Nanobody substitutions against a DUF3244 domain protein

The target is a DUF3244 domain-containing protein from Ornithobacterium rhinotracheale.

Target sequence: MKKNKFPHILGALFFAILLISCKNTVNSQDINMPLVINPEYRIYDTHGERGYEVSFTLKQKSPRPVAIVLNKIKQNLSDNDYQGKSYHFNVITHTKIKDYKIEVYNSTPNGLIYKDKDTYYLQPIFFNLKN

Starting nanobody, numbered sequentially like the target: QVQLVESGGGSVQAGGSLRLSCAASGSISSFYMLGWFRQAPGKEREGVAALYTRSGTTYYANSVKGRFTVSLDNAKNTVYLQMNSLKPEDTALYYCAAYGVTKIPLGDRGLFAYWGQGTQVTVSA

All structures and outcomes here are computed predictions, and none has been checked by experiment.

The first candidate is Y59R+T102K+I104P+Y114W. In CDR2, Y59 hydrogen-bonds to the backbone of target V36 and rests against target P39 and F126. In CDR3, T102 and I104 pair backbone to backbone with target L122 and Y120, while Y114 has no lasting contact. Predicted affinity falls sharply, and no reliable pose emerges. Proline is a likely culprit, since it lacks the amide hydrogen used in strand pairing, though the other substitutions may contribute.

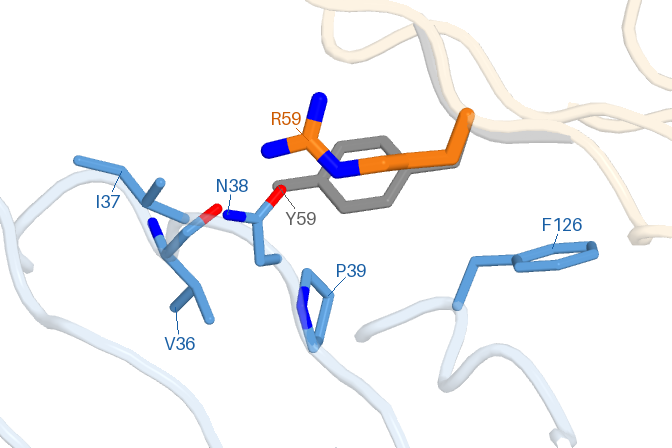
Y59R, overlaid on the parent's pose near target V36, P39 and F126, with the old side chain gray, the new one orange and the target blue. Here and below, any dashes link polar atoms that lie close in one sampled model; only those that persist from model to model count as bonds in the text.

Next is Y99P+G100R+V101I+K103P, all in CDR3. Y99 lies against target P109 and P124, and G100 grazes the target. V101 bonds to the backbone of target V26 and touches target M33 and Y121, while K103 meets target T119 and Y121. The result is a steep fall in predicted affinity, with no dependable placement. Two prolines may distort a loop that has to run alongside a target strand.

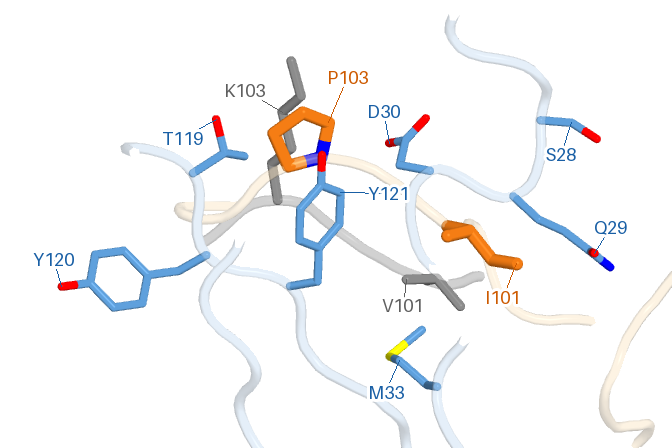
V101I and K103P near target M33, T119 and Y121.

Y99F+D108G removes the hydroxyl from the ring beside target P109 and P124, along with an aspartate that hydrogen-bonds to the target's N106 to T108 stretch. Predicted affinity rises, and this becomes the parent sequence. The pose shifts, F99 keeps both prolines, and G108 makes no persistent contact. Phenylalanine suits a nonpolar proline surface, and glycine may let the loop settle without the cost of burying a charge, but their contributions cannot be separated.

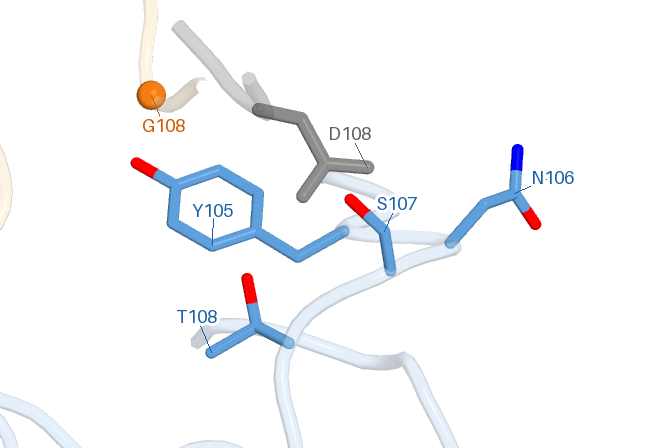
D108G beside target Y105, N106, S107 and T108.

A50W+K103Y enlarges the CDR2 alanine touching target F126 and replaces the lysine along target T119 and Y121. Predicted affinity drops heavily, leaving no trustworthy pose. Tryptophan probably cannot fit where a methyl group already reaches the target, although the tyrosine could also be responsible.

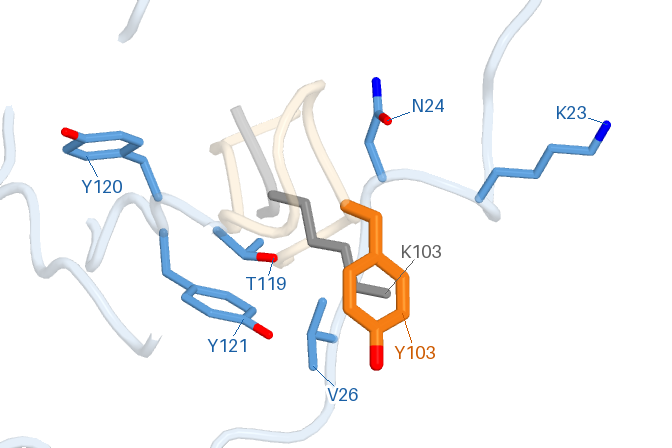
K103Y, overlaid on the parent's pose near target T119 and Y121.

In Y32R+F99Y+V101Y+L111N, the CDR1 residue being replaced, Y32, hydrogen-bonds to target Q123 and touches target S28 and P124. F99 sits at the target prolines, V101 at target M33 and Y121, and L111 brushes target N24. A large fall in predicted affinity follows, and the complex is left uncertain. The starting design accommodates Y99, so losing the Y32 ring or crowding position 101 seems a likelier cause.

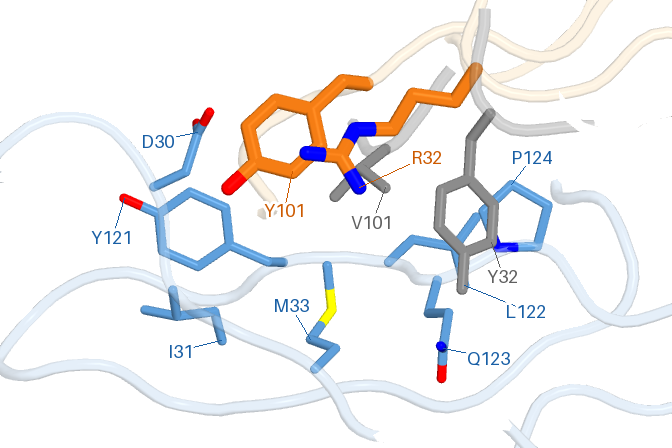
V101Y and Y32R near target M33, Y121, Q123 and P124.

Y52N+F99L+A113Y+Y114W changes Y52, which bonds to the backbone of target F126, and F99 at the target prolines. A113 and Y114 have little or no contact. Predicted affinity falls far below the parent's, without a credible pose. Leucine may cover the prolines less well than a flat ring, but the other substitutions cloud that reading.

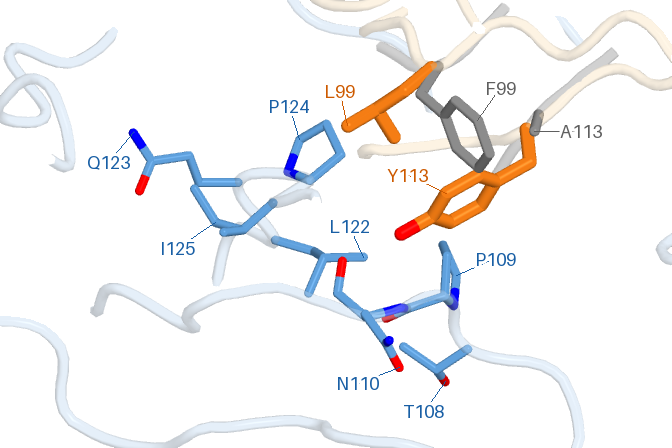
A113Y and F99L, overlaid on the parent's pose near target P109, L122 and P124.

With F99I+T102A, the same ring is replaced along with the threonine paired with target L122. Here predicted affinity falls sharply, and the binder cannot be placed with confidence. Alanine can still make backbone bonds, but it favors extended structure less than threonine. Also, every nonaromatic residue tried at 99 has accompanied a large fall, though never alone.

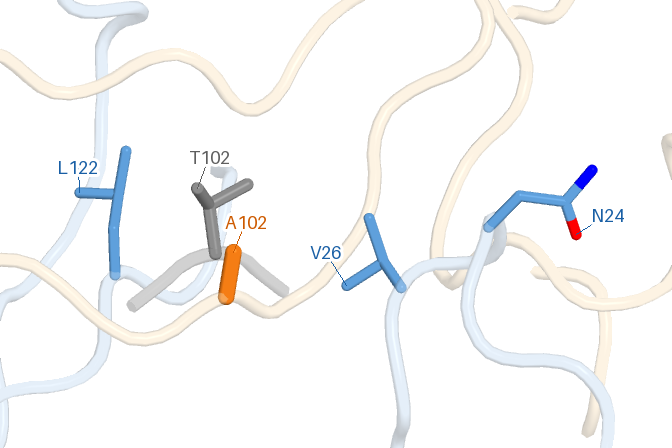
T102A near target N24, V26 and L122.

T57I+V101I alters a CDR2 threonine with no regular contact and the valine that bonds to target V26 and touches target M33 and Y121. Predicted affinity goes up, and both substitutions join the parent sequence. I57 reaches target L35, while I101 keeps target M33 and Y121. The added hydrophobic contact plausibly outweighs the loss of backbone bonds from position 101 to target V26 and from Y59 to target V36. Evidently V101I is tolerable without the substitutions that accompanied it earlier.

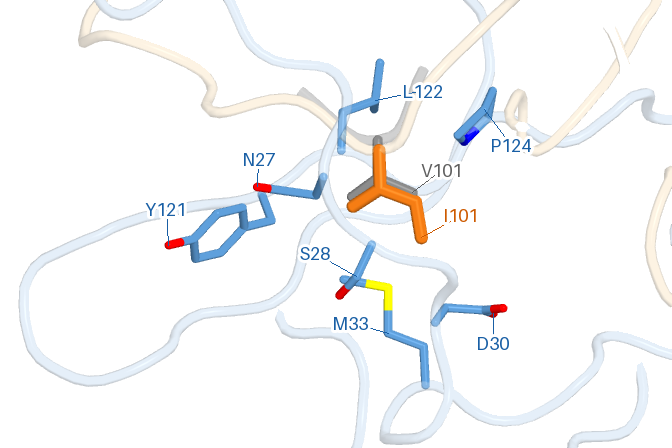
V101I near target S28, M33 and Y121.

F112L+Y114F changes the CDR3 ring lying against target T108, P109 and L122, plus a tyrosine skimming target N24 and V26. Predicted affinity falls. The pose moves, L112 no longer reaches target L122, and F114 makes no lasting contact. Binder T102 and K103 gain target T25 and V26, but F31 loses target V26 and G108 loses a backbone bond to target T108. Leucine may be too small to span the patch.

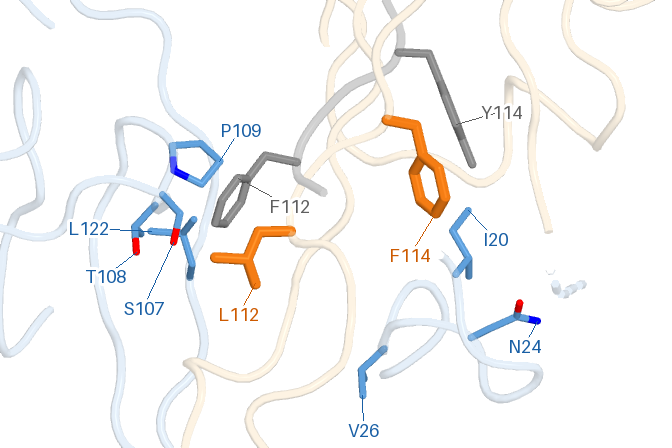
F112L and Y114F near target N24, V26, T108, P109 and L122.

Y59K+F112I replaces that ring together with Y59, which now bonds to the backbone of target N38 and touches target P39 and F126. The fall in predicted affinity is large. K59 retains only target F126, and I112, like leucine, misses target L122. Binder K65 moves away from the like-charged target K130, but this apparently cannot offset losing the aromatic surfaces and the hydrogen bond.

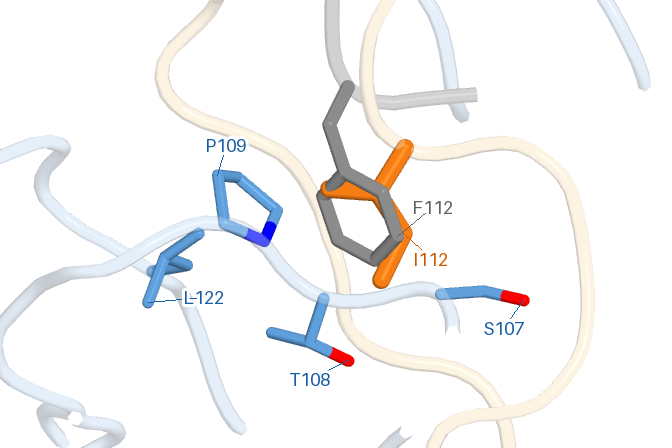
F112I near target T108, P109 and L122.

G100R+I104V+G108D+F112Y is another CDR3 candidate. G100 grazes target V26, L122 and P124, and I104 pairs with target Y120 while touching target Y105, I113 and Y121. G108 has its backbone bond to target T108, and F112 spans target T108, P109 and L122. Predicted affinity rises, making this the parent sequence. R100 lies against target T25, V104 keeps the pairing and touches target Y120 and L122, and Y112 adds target S107. The restored D108 has no stable contact. Elsewhere, R54 bonds to target S28 and Y59 regains target V36. Broader coverage with intact strand pairing may explain the gain, but no single substitution can be credited.

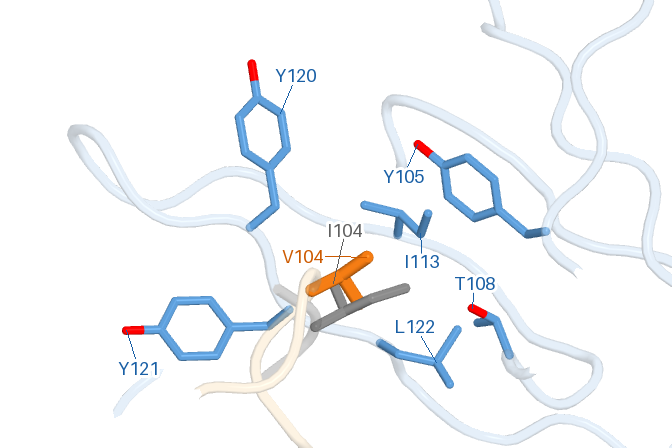
I104V near target Y105, I113, Y120 and L122.

Y52F+I101W removes the hydroxyl from the tyrosine bonded to target F126 and enlarges the isoleucine against target S28 and M33. Predicted affinity plunges, and no convincing pose remains. The lost bond may contribute, but tryptophan, like tyrosine before it, may simply be too bulky at 101.

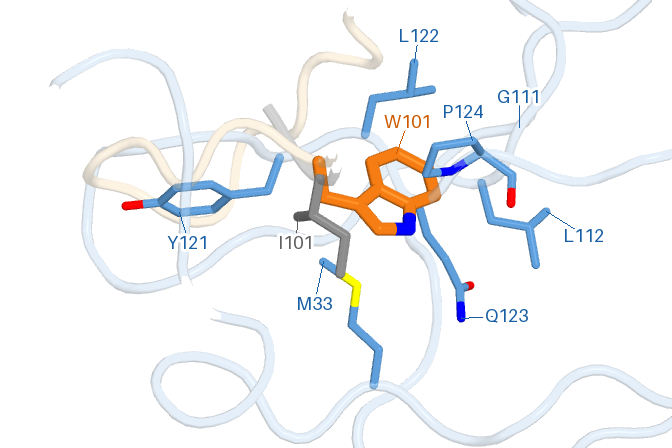
I101W, overlaid on the parent's pose near target M33, Y121 and P124.

R54H+T102L replaces the CDR2 arginine bonded to target S28 and the threonine paired with target L122. Predicted affinity falls a long way. H54 loses contact and L102 only skims the strand, its backbone bond gone. L106 picks up target K74, I113 and Y120, while V104 loses target L122 and Y112 loses target S107. The loop seems to rearrange, consistent with threonine helping to hold it extended.

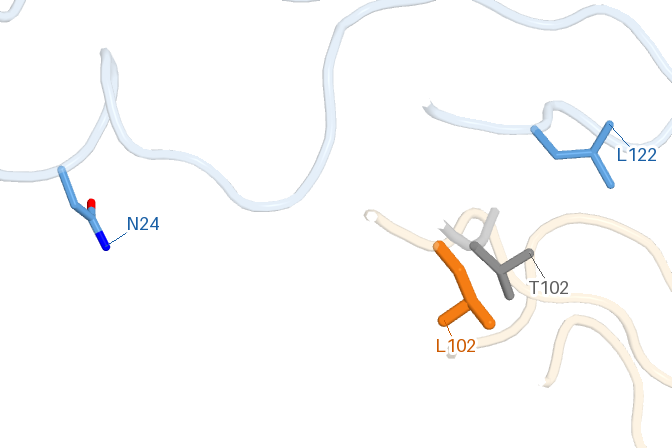
T102L near target N24 and L122.

R54Y+L106I pairs another change to that arginine with one at a leucine that has no consistent contact. Predicted affinity declines. Neither new side chain engages the target. D108 gains a bond to target T108, but Y59 loses target V36 and Y112 loses target S107. Tyrosine perhaps lacks the flexible reach that lets arginine find a partner.

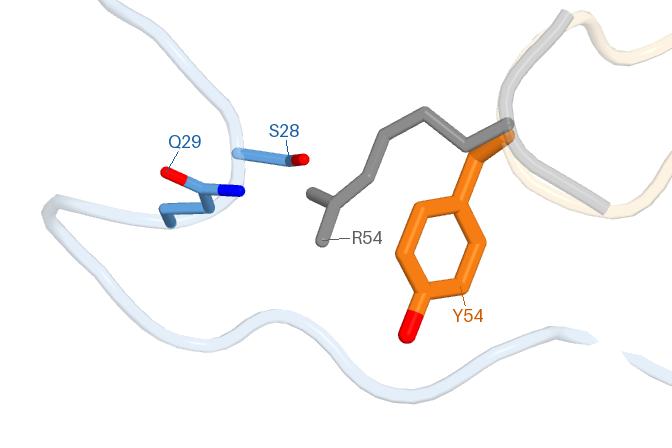
R54Y near target S28 and Q29.

R100L+L106Q changes the arginine against target T25 and the same uninvolved leucine. Predicted affinity falls steeply. L100 still touches target T25, Q106 stays unengaged, and the only contact lost is between Y112 and target S107. The contacts do not explain so large a drop.

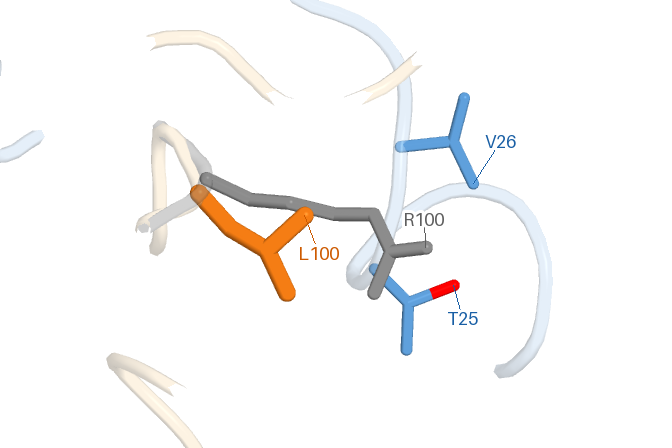
R100L near target T25 and V26.

In R54K+K103P+G107S+R109G, the outgoing R54 bonds to target S28 and K103 lies along target N24, T119 and Y121. G107 has no firm contact, and R109 brushes target N24. The outcome is a large fall in predicted affinity. K54 loses its partner, P103 keeps only target Y121, and S107 and G109 make glancing contacts. L106 and D108 gain contacts, but I101, V104 and Y112 each lose some. Proline may be reshaping the paired segment, though its effect is not isolated.

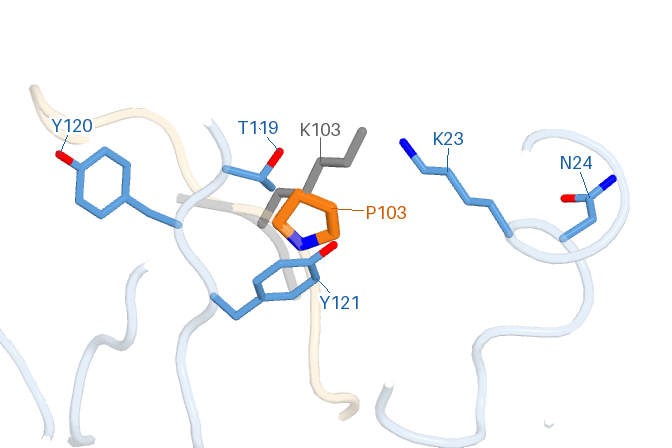
K103P near target N24, T119 and Y121.

Y59F+Y112K changes the tyrosine bonded to the backbone of target V36 and N38, and the one covering target S107 to P109 and L122. Predicted affinity drops sharply. F59 keeps its ring against target P39 and F126 but cannot make the hydrogen bonds, K112 disengages, and R54 loses target S28. Both the missing hydroxyl and a charge offered to a largely nonpolar patch probably hurt.

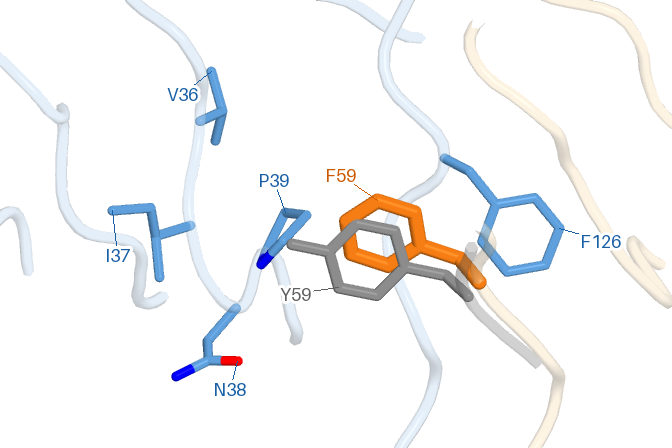
Y59F near target V36, N38, P39 and F126.

Y52E+R109E puts glutamates in place of the tyrosine bonded to target F126 and the arginine brushing target N24. Predicted affinity is essentially unchanged, and the parent sequence stays. E52 grazes target L35, and E109 makes no lasting contact. R54 switches from target S28 to the backbone of target M33, S55 reaches target L35, and Y59 loses target N38. CDR2 may be compensating, which suggests that the earlier falls involving Y52 owe much to the accompanying substitutions.

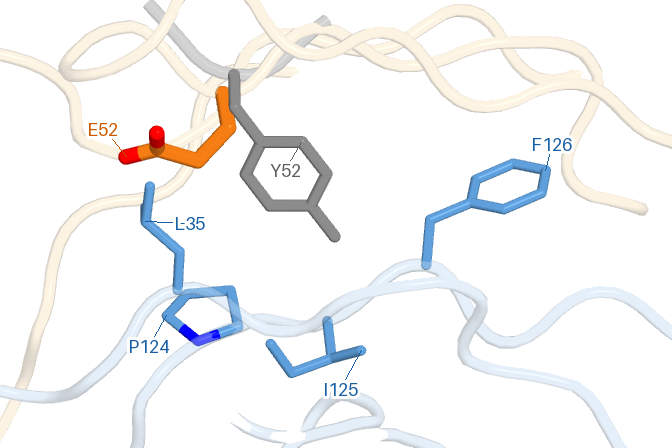
Y52E near target L35, P124 and F126.

The best design overall is the G100R+I104V+G108D+F112Y candidate. Relative to the start it carries T57I+Y99F+G100R+V101I+I104V+F112Y, with a confidently modelled interface and much higher predicted affinity.

Final sequence: QVQLVESGGGSVQAGGSLRLSCAASGSISSFYMLGWFRQAPGKEREGVAALYTRSGITYYANSVKGRFTVSLDNAKNTVYLQMNSLKPEDTALYYCAAFRITKVPLGDRGLYAYWGQGTQVTVSA

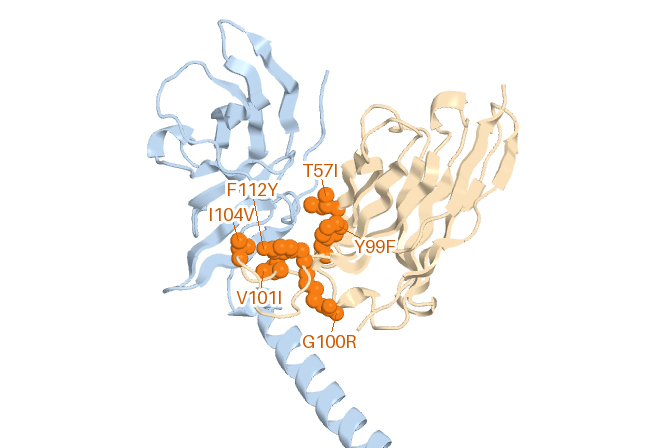
The final complex, with the target pale blue, the binder pale orange and the side chains that differ from the start as orange spheres.

The predictions favor a CDR3 that pairs with the target strand at Y120 and L122, using beta-branched residues at binder positions 102 and 104 with K103 between them. They favor aromatic rings at binder 99 and 112, over target P109, P124 and L122, and a modest hydrophobic side chain at binder 101 against target M33.

In CDR2, the preferred arrangement is tyrosine at 59, offering its ring to target P39 and F126 and its hydroxyl to the nearby backbone, with a small residue at 50, arginine at 54 and isoleucine at 57 reaching target L35. Binder Y32 at target Q123 and P124, R100 at target T25, and Y60 and N62 at target N128 complete the interface. Binder positions 52, 108 and 109 look more forgiving.

The predictions argue against prolines in the paired CDR3 segment, large rings at 50 or 101, nonaromatic residues at 99 or 112, and loss of the tyrosine at 59. Because every candidate combines substitutions, each of these preferences is an inference from the pattern across candidates.